# Mutating a helical minibinder against a PAS domain

The starting binder covers a mostly hydrophobic patch on a PAS domain-containing protein from Alphaproteobacteria, where β-strands meet neighbouring loops and short helices, with arginines at the rim. The binder has 83 residues and lays its third helix across this surface.

Target sequence: MPYTEIDLDNLPGRHPVRMFNGYWASRRNGAAAPLRQHIVPGEIAGLLRWLLVLETVQIGQELQFRYRLAGTGCTELFGIDYTGKILGDNLTPEGAEIRQLEFSRVMESVQPIYSVTNLPVKAREFIVVHRGVFPVSTTGTEVDQIFVVIAPVSETCLVRPAFEMASVA

Starting binder: MSLSSLSSLSGLSSEAKKLKESFLKKVKNIIEKYDDKDELLDEFSFAFDEFIMAFKFLDLDYDKKEFEKVYKDIREFLKELFQ

Backbone model:
Amino acid sequence: MPYTEIDLDNLPGRHPVRMFNGYWASRRNGAAAPLRQHIVPGEIAGLLRWLLVLETVQIGQELQFRYRLAGTGCTELFGIDYTGKILGDNLTPEGAEIRQLEFSRVMESVQPIYSVTNLPVKAREFIVVHRGVFPVSTTGTEVDQIFVVIAPVSETCLVRPAFEMASVA
Amino acid sequence: MSLSSLSSLSGLSSEAKKLKESFLKKVKNIIEKYDDKDELLDEFSFAFDEFIMAFKFLDLDYDKKEFEKVYKDIREFLKELFQ
């Protein structure tokens, strides 16, 4: 299955991407993108394993994206821990360009992009995943982080009782 | 028997201490909930993974060797419950 952008309505209600989308939207607090500090890991504990966090970095005259954090579920899917790597280093030049354009679109529009695709990992291409690409800001004035939630299409996050709203982890 | 003594981590901020307390509470609940050794150890591994991921997400300073020791020590303790 080639990379295909999809609408939010095509995501199953308990899939990690759909679950994170609802949380991400709730953290905007009137802004276009949530502040990094308003995303509380205890409120999304079961989603963290499916999360990649990338940050913008300037390399020469080019804007690139570095993996700041890779969830353990993502590492299991890919067979390698991407933390510290640059987006696209393990892809063809064409594949890397497609991903950079996707991230640039998210940064410019300040809107998520959802997709479905075969996992682009040698010997694991039979795994079909949903992906969500979400803008986040550490400054409140610009998008400087990208959160990617990626999990097999069959993955289901059970809703866990959160701790009381006043006792956030 | 004290999970707190097995989970010794140095230099924790107040934010990191709250994460540790939440983790230890989850481990205690796992011990009380699961009678099967393999299921209990799997659930512990998931809980520990969430604990580390929250640390990394918050950019909290941590000593990797200390976390590895805590994981090993608690895992051995849990295995001994089934001797």

All structures and effects on binding here are computed predictions, not measurements. Each design mutates the baseline, the best binder so far, and is compared with it.

## Design 1

L19->V, F46->Y, M53->Q and F57->Y together rank far worse, and no reliable binding pose emerges. In the baseline, binder M53 lies against target L48, L69, G71 and T72, while binder F57 sits among target R36, I39, P41, L48, L51, L69 and F147. Adding polar groups to this greasy patch may be costly, but the four effects cannot be separated.

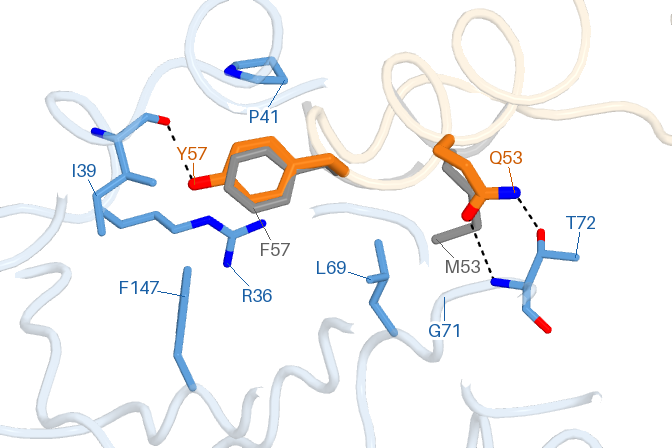
F57->Y and M53->Q near target I39, P41, L69 and T72, with old side chains gray, new ones orange and target residues blue. Dashes in these pictures mark polar contacts in a single prediction; the text counts only contacts that most of the models share.

## Design 2

Combining D49->E, K56->T, F57->L and D59->P is predicted to weaken binding severely, again leaving the binder's placement uncertain. Binder D49 has a hydrogen bond to target T72 in the baseline, and binder D59 a salt bridge with target R68. Proline cannot supply that charge, and leucine is smaller than the F57 ring, so there are several possible causes.

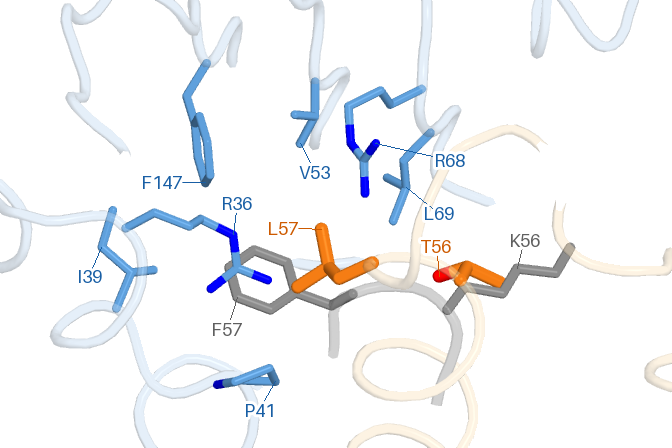
F57->L and K56->T near target R36, P41, R68, L69 and F147.

## Design 3

L58->D ranks worse. Binder L58, at the end of helix 3, rests on target P41; aspartate only grazes it, and the binder moves. A short, charged side chain is probably a poor partner for the nonpolar proline ring.

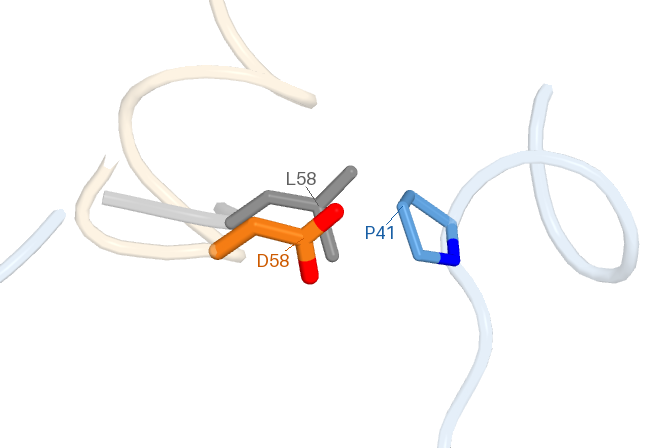
L58->D beside target P41.

## Design 4

L19->S, F46->Y, D49->K and E50->F are predicted to destabilize the complex greatly, and no dependable pose remains. The set reverses the charge beside target T72 and replaces binder E50, which touches target A45, with a bulky ring. No single mutation can be blamed.

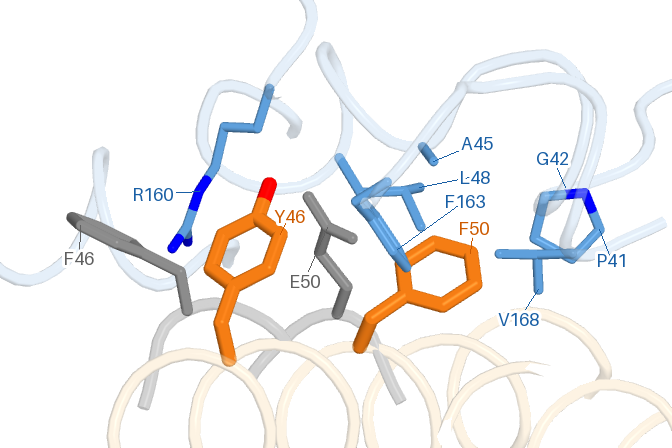
E50->F and F46->Y near target A45, L48, R160 and F163.

## Design 5

F57->M alone ranks far worse. The binder loses its defined pose, which in the baseline includes a backbone hydrogen bond from position 57 to target R36. Methionine is hydrophobic too, so the pocket lined by target I39, L51, L69 and F147 seems to need the size and shape of phenylalanine. Losing F57 may also account for designs 1 and 2.

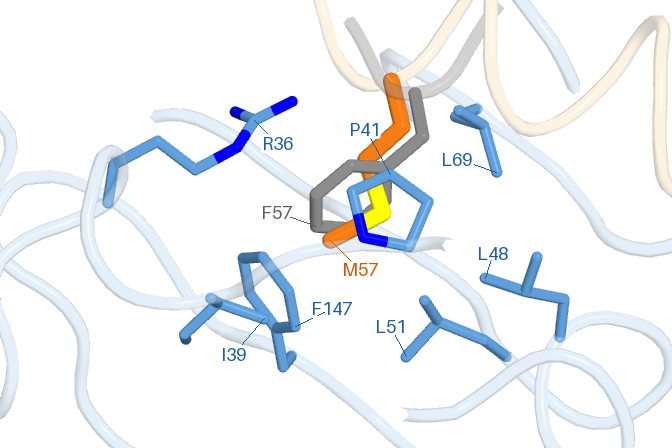
F57->M among target R36, I39, P41, L51, L69 and F147.

## Design 6

M53->L is predicted to strengthen binding. Leucine, in helix 3, keeps methionine's contacts with target L48 and G71, gives up L69 and T72, and reaches target R49. Its compact, less flexible side chain may fit this spot better. This becomes the baseline.

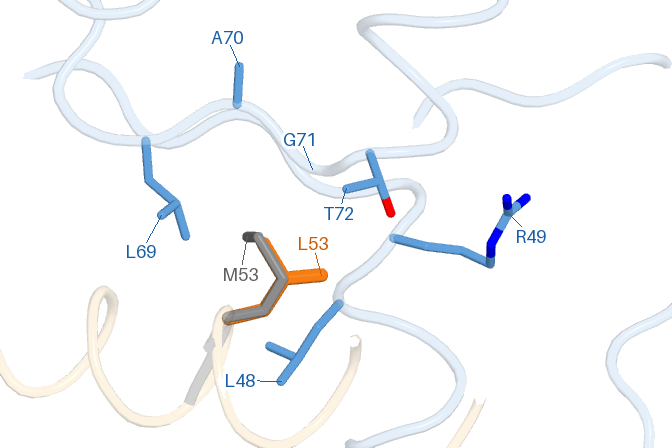
M53->L near target L48, R49, L69, G71 and T72.

## Design 7

With K18->Q, the ranking is essentially unchanged. Neither side chain at this helix 2 position holds a lasting contact with the target, although the binder settles somewhat differently. K18 stays.

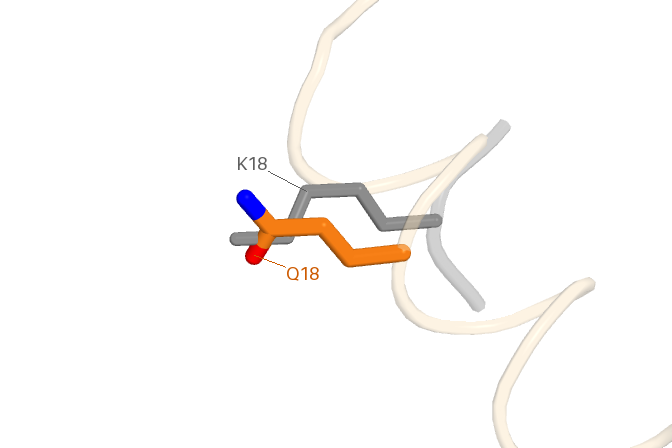
K18->Q, with no target residue near enough to draw.

## Design 8

K26->N, K33->I, D49->Y and F51->M together are predicted to stabilize the complex. In helix 2, N26 trades lysine's hydrogen bond to the target P161 backbone for one to the E164 backbone, while keeping contact with target F163. I33 lies against target P161 and A162, where lysine had no regular partner. In helix 3, Y49 still touches target T72 but without the hydrogen bond, and M51 gives up phenylalanine's contact with target F163 and only brushes M165.

Elsewhere, binder K18 and L19 reach target V168, binder S22 hydrogen-bonds to the target A166 backbone, and binder E50 leaves target A45. A broader grip on the target's C-terminal tail plausibly explains the gain, though no one mutation can be credited. All four enter the baseline.

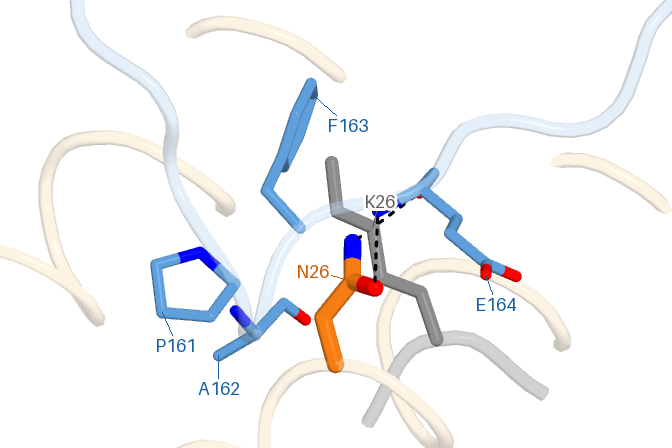
K26->N beside target P161, A162, F163 and E164.

## Design 9

S22->A is predicted to weaken binding. Binder S22 touches target M165 and A166 and hydrogen-bonds to the A166 backbone, whereas alanine hardly reaches A166. Binder K18 and L19 also lose tail contacts, suggesting that the hydroxyl helps pin this loop to helix 2.

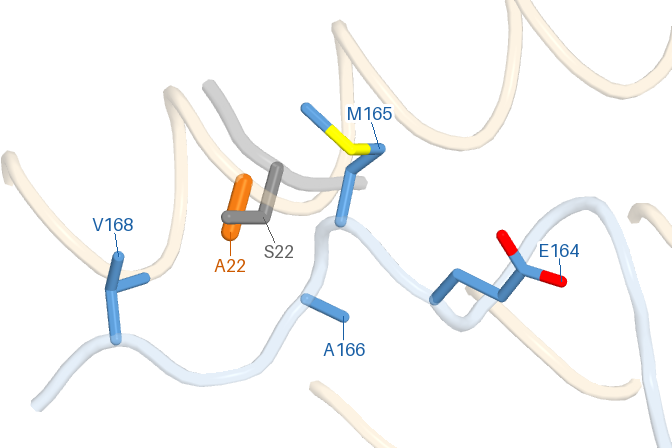
S22->A near target E164, M165, A166 and V168.

## Design 10

N26->M ranks worse. Methionine contacts target F163 and E164, but its side chain cannot replace the amide's hydrogen bond to the E164 backbone. Binder K18 also loses target V168. Exposed backbone here appears to favor a polar partner.

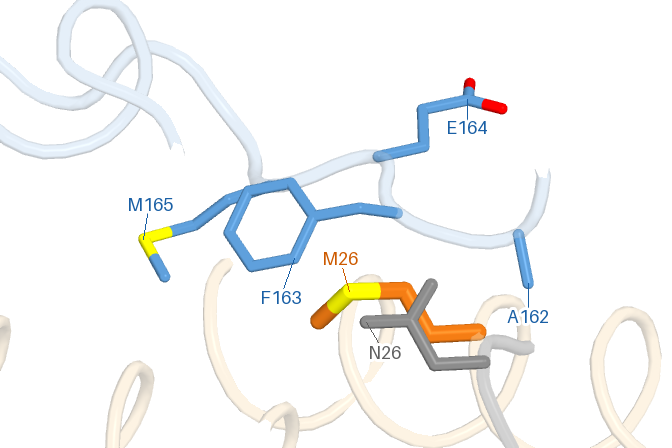
N26->M near target A162, F163, E164 and M165.

## Design 11

A large drop in predicted binding follows L58->I. Isoleucine still touches target P41, yet the binder repositions, and its E15, K18 and L19 lose contacts with target V168 or M165. The local contact does not explain so large an effect. With design 3, it suggests that leucine's shape matters as well as its hydrophobicity.

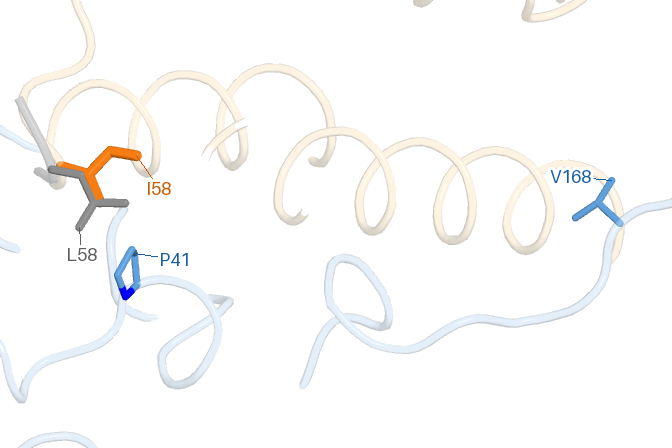
L58->I with target P41 and V168.

## Design 12

L19->I is predicted to destabilize the complex. Binder L19, in helix 2, lies against target M165 and V168, and isoleucine holds neither. The tail gains contacts with binder K25 and N29 but loses others with E15, K18 and S22. Branching closer to the backbone may stop the side chain from reaching its partners.

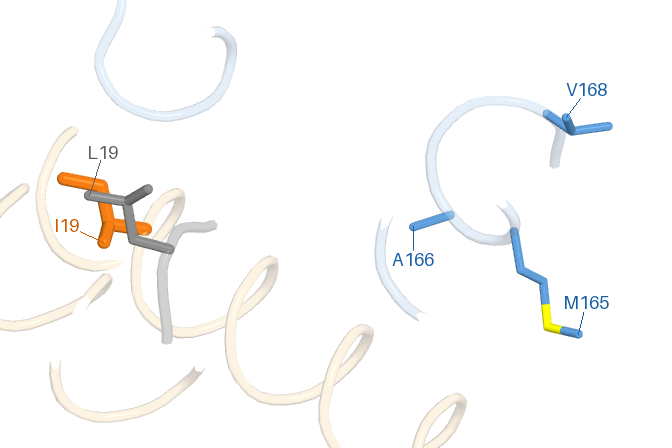
L19->I near target M165, A166 and V168.

## Design 13

L60->I leaves predicted binding about where it was. This binder position lies in the loop after helix 3, and neither residue engages the target consistently. L60 is kept.

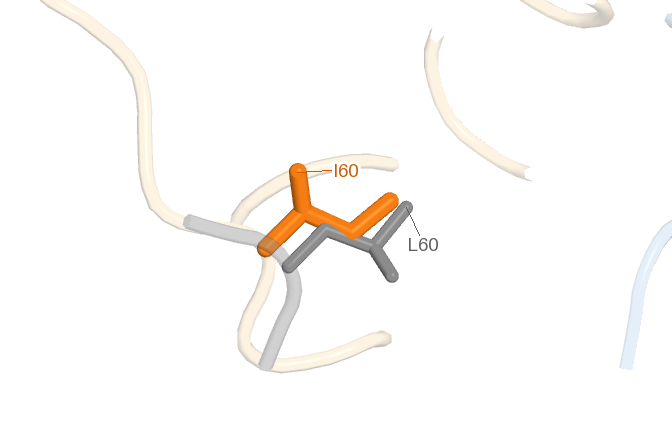
L60->I, with no target residue within drawing range.

## Design 14

The combination of E15->P, S22->A, K56->Q and L58->R ranks far worse. Binder P15 loses the contact with target V168, A22 cannot hydrogen-bond to the target A166 backbone, and Q56, like lysine, only skims target L69. Binder R58 keeps target P41 and hydrogen-bonds to the target A169 backbone.

Binder F23, I30 and F44 pick up target F163, but the bond from binder N26 to target E164 disappears. The new contacts evidently do not compensate. S22->A is unfavorable alone; the shares of the others are unknown.

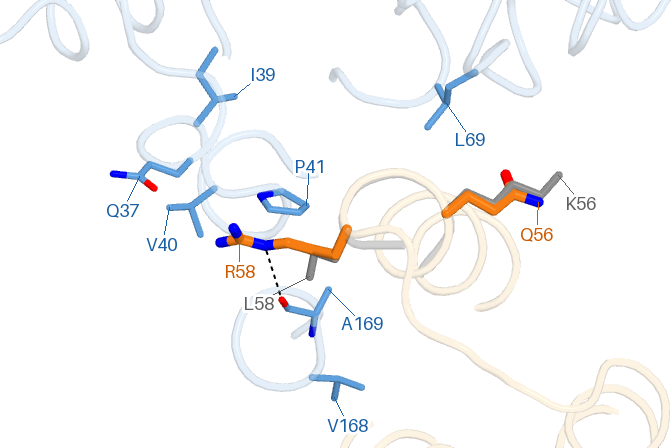
L58->R and K56->Q near target P41, L69, V168 and A169.

## Design 15

N29->F is predicted to weaken binding sharply. Binder N29, in helix 2, touches target A162, while phenylalanine meets target V159 and R160 in an altered pose. Binder E43 gains a salt bridge with target R49, and binder E50 a hydrogen bond to the target L48 backbone, but binder E15, K18 and L19 lose tail contacts. The ring may be too bulky for the baseline arrangement.

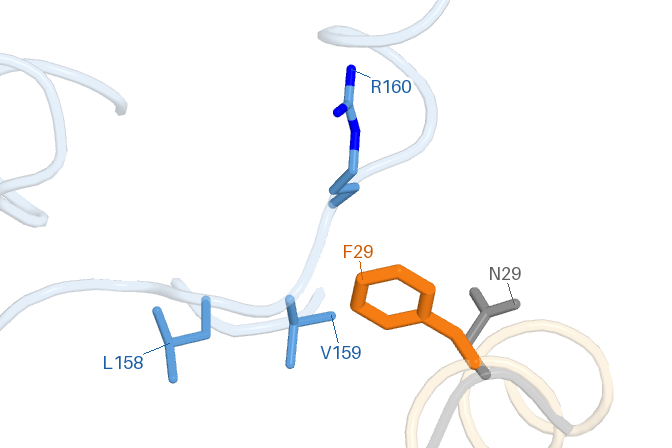
N29->F near target L158, V159 and R160, with the old binder superposed on the new pose.

## Design 16

L6->A, F44->Y, F46->I and I74->V rank far worse as a group. Of these binder positions, only F46 contacts the target, at G46, R49, R160 and F163, and isoleucine retains none of them. Binder L53 gains target L69, but helix 2 loses contacts with target V168 and A166. Losing the ring is a likely cause, although the other mutations could disturb the binder's own fold.

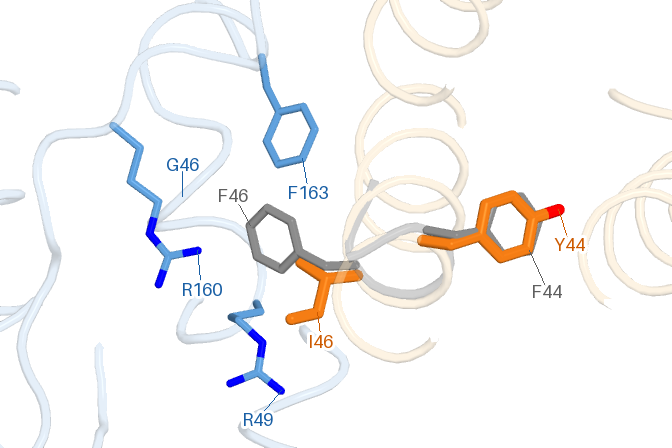
F46->I and F44->Y near target G46, R49, R160 and F163.

## What this target favors

Design 8 is the best overall. It carries K26->N, K33->I, D49->Y, F51->M and M53->L, ranks far better than the start, and has a confidently predicted interface.

Final binder: MSLSSLSSLSGLSSEAKKLKESFLKNVKNIIEIYDDKDELLDEFSFAFYEMILAFKFLDLDYDKKEFEKVYKDIREFLKELFQ

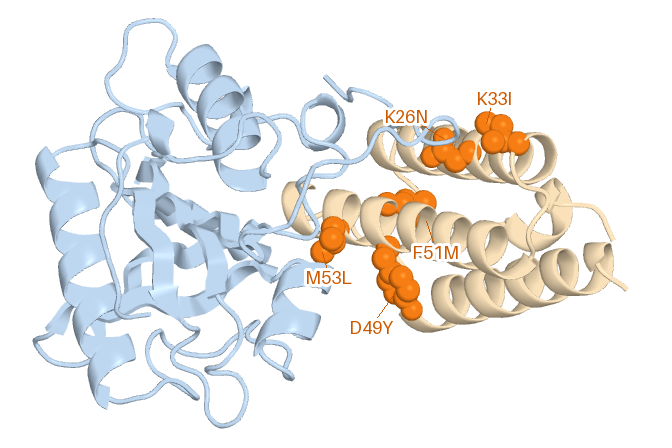
The final complex, with the target pale blue, the binder pale orange and side chains that differ from the start as orange spheres.

On binder helix 3, the predictions favor phenylalanine at 57 in the hydrophobic pocket, leucine at 53 against target L48 and G71, and leucine at 58 on target P41. An aromatic at 46 probably helps too. Binder E43, K25 and D59 add modelled salt bridges to target R160, E164 and R68, though none is tested alone.

On helix 2, the predictions favor holding the target's tail, with L19 against target M165 and V168, and the small polar S22 and N26 bonded to its backbone. I33 adds nonpolar contact with target P161 and A162.

They disfavor replacing F57, removing the hydrogen-bonding groups at 22 or 26, a bulky ring at 29, and aspartate at 58. Even isoleucine in place of leucine at 19 or 58 is predicted to weaken binding.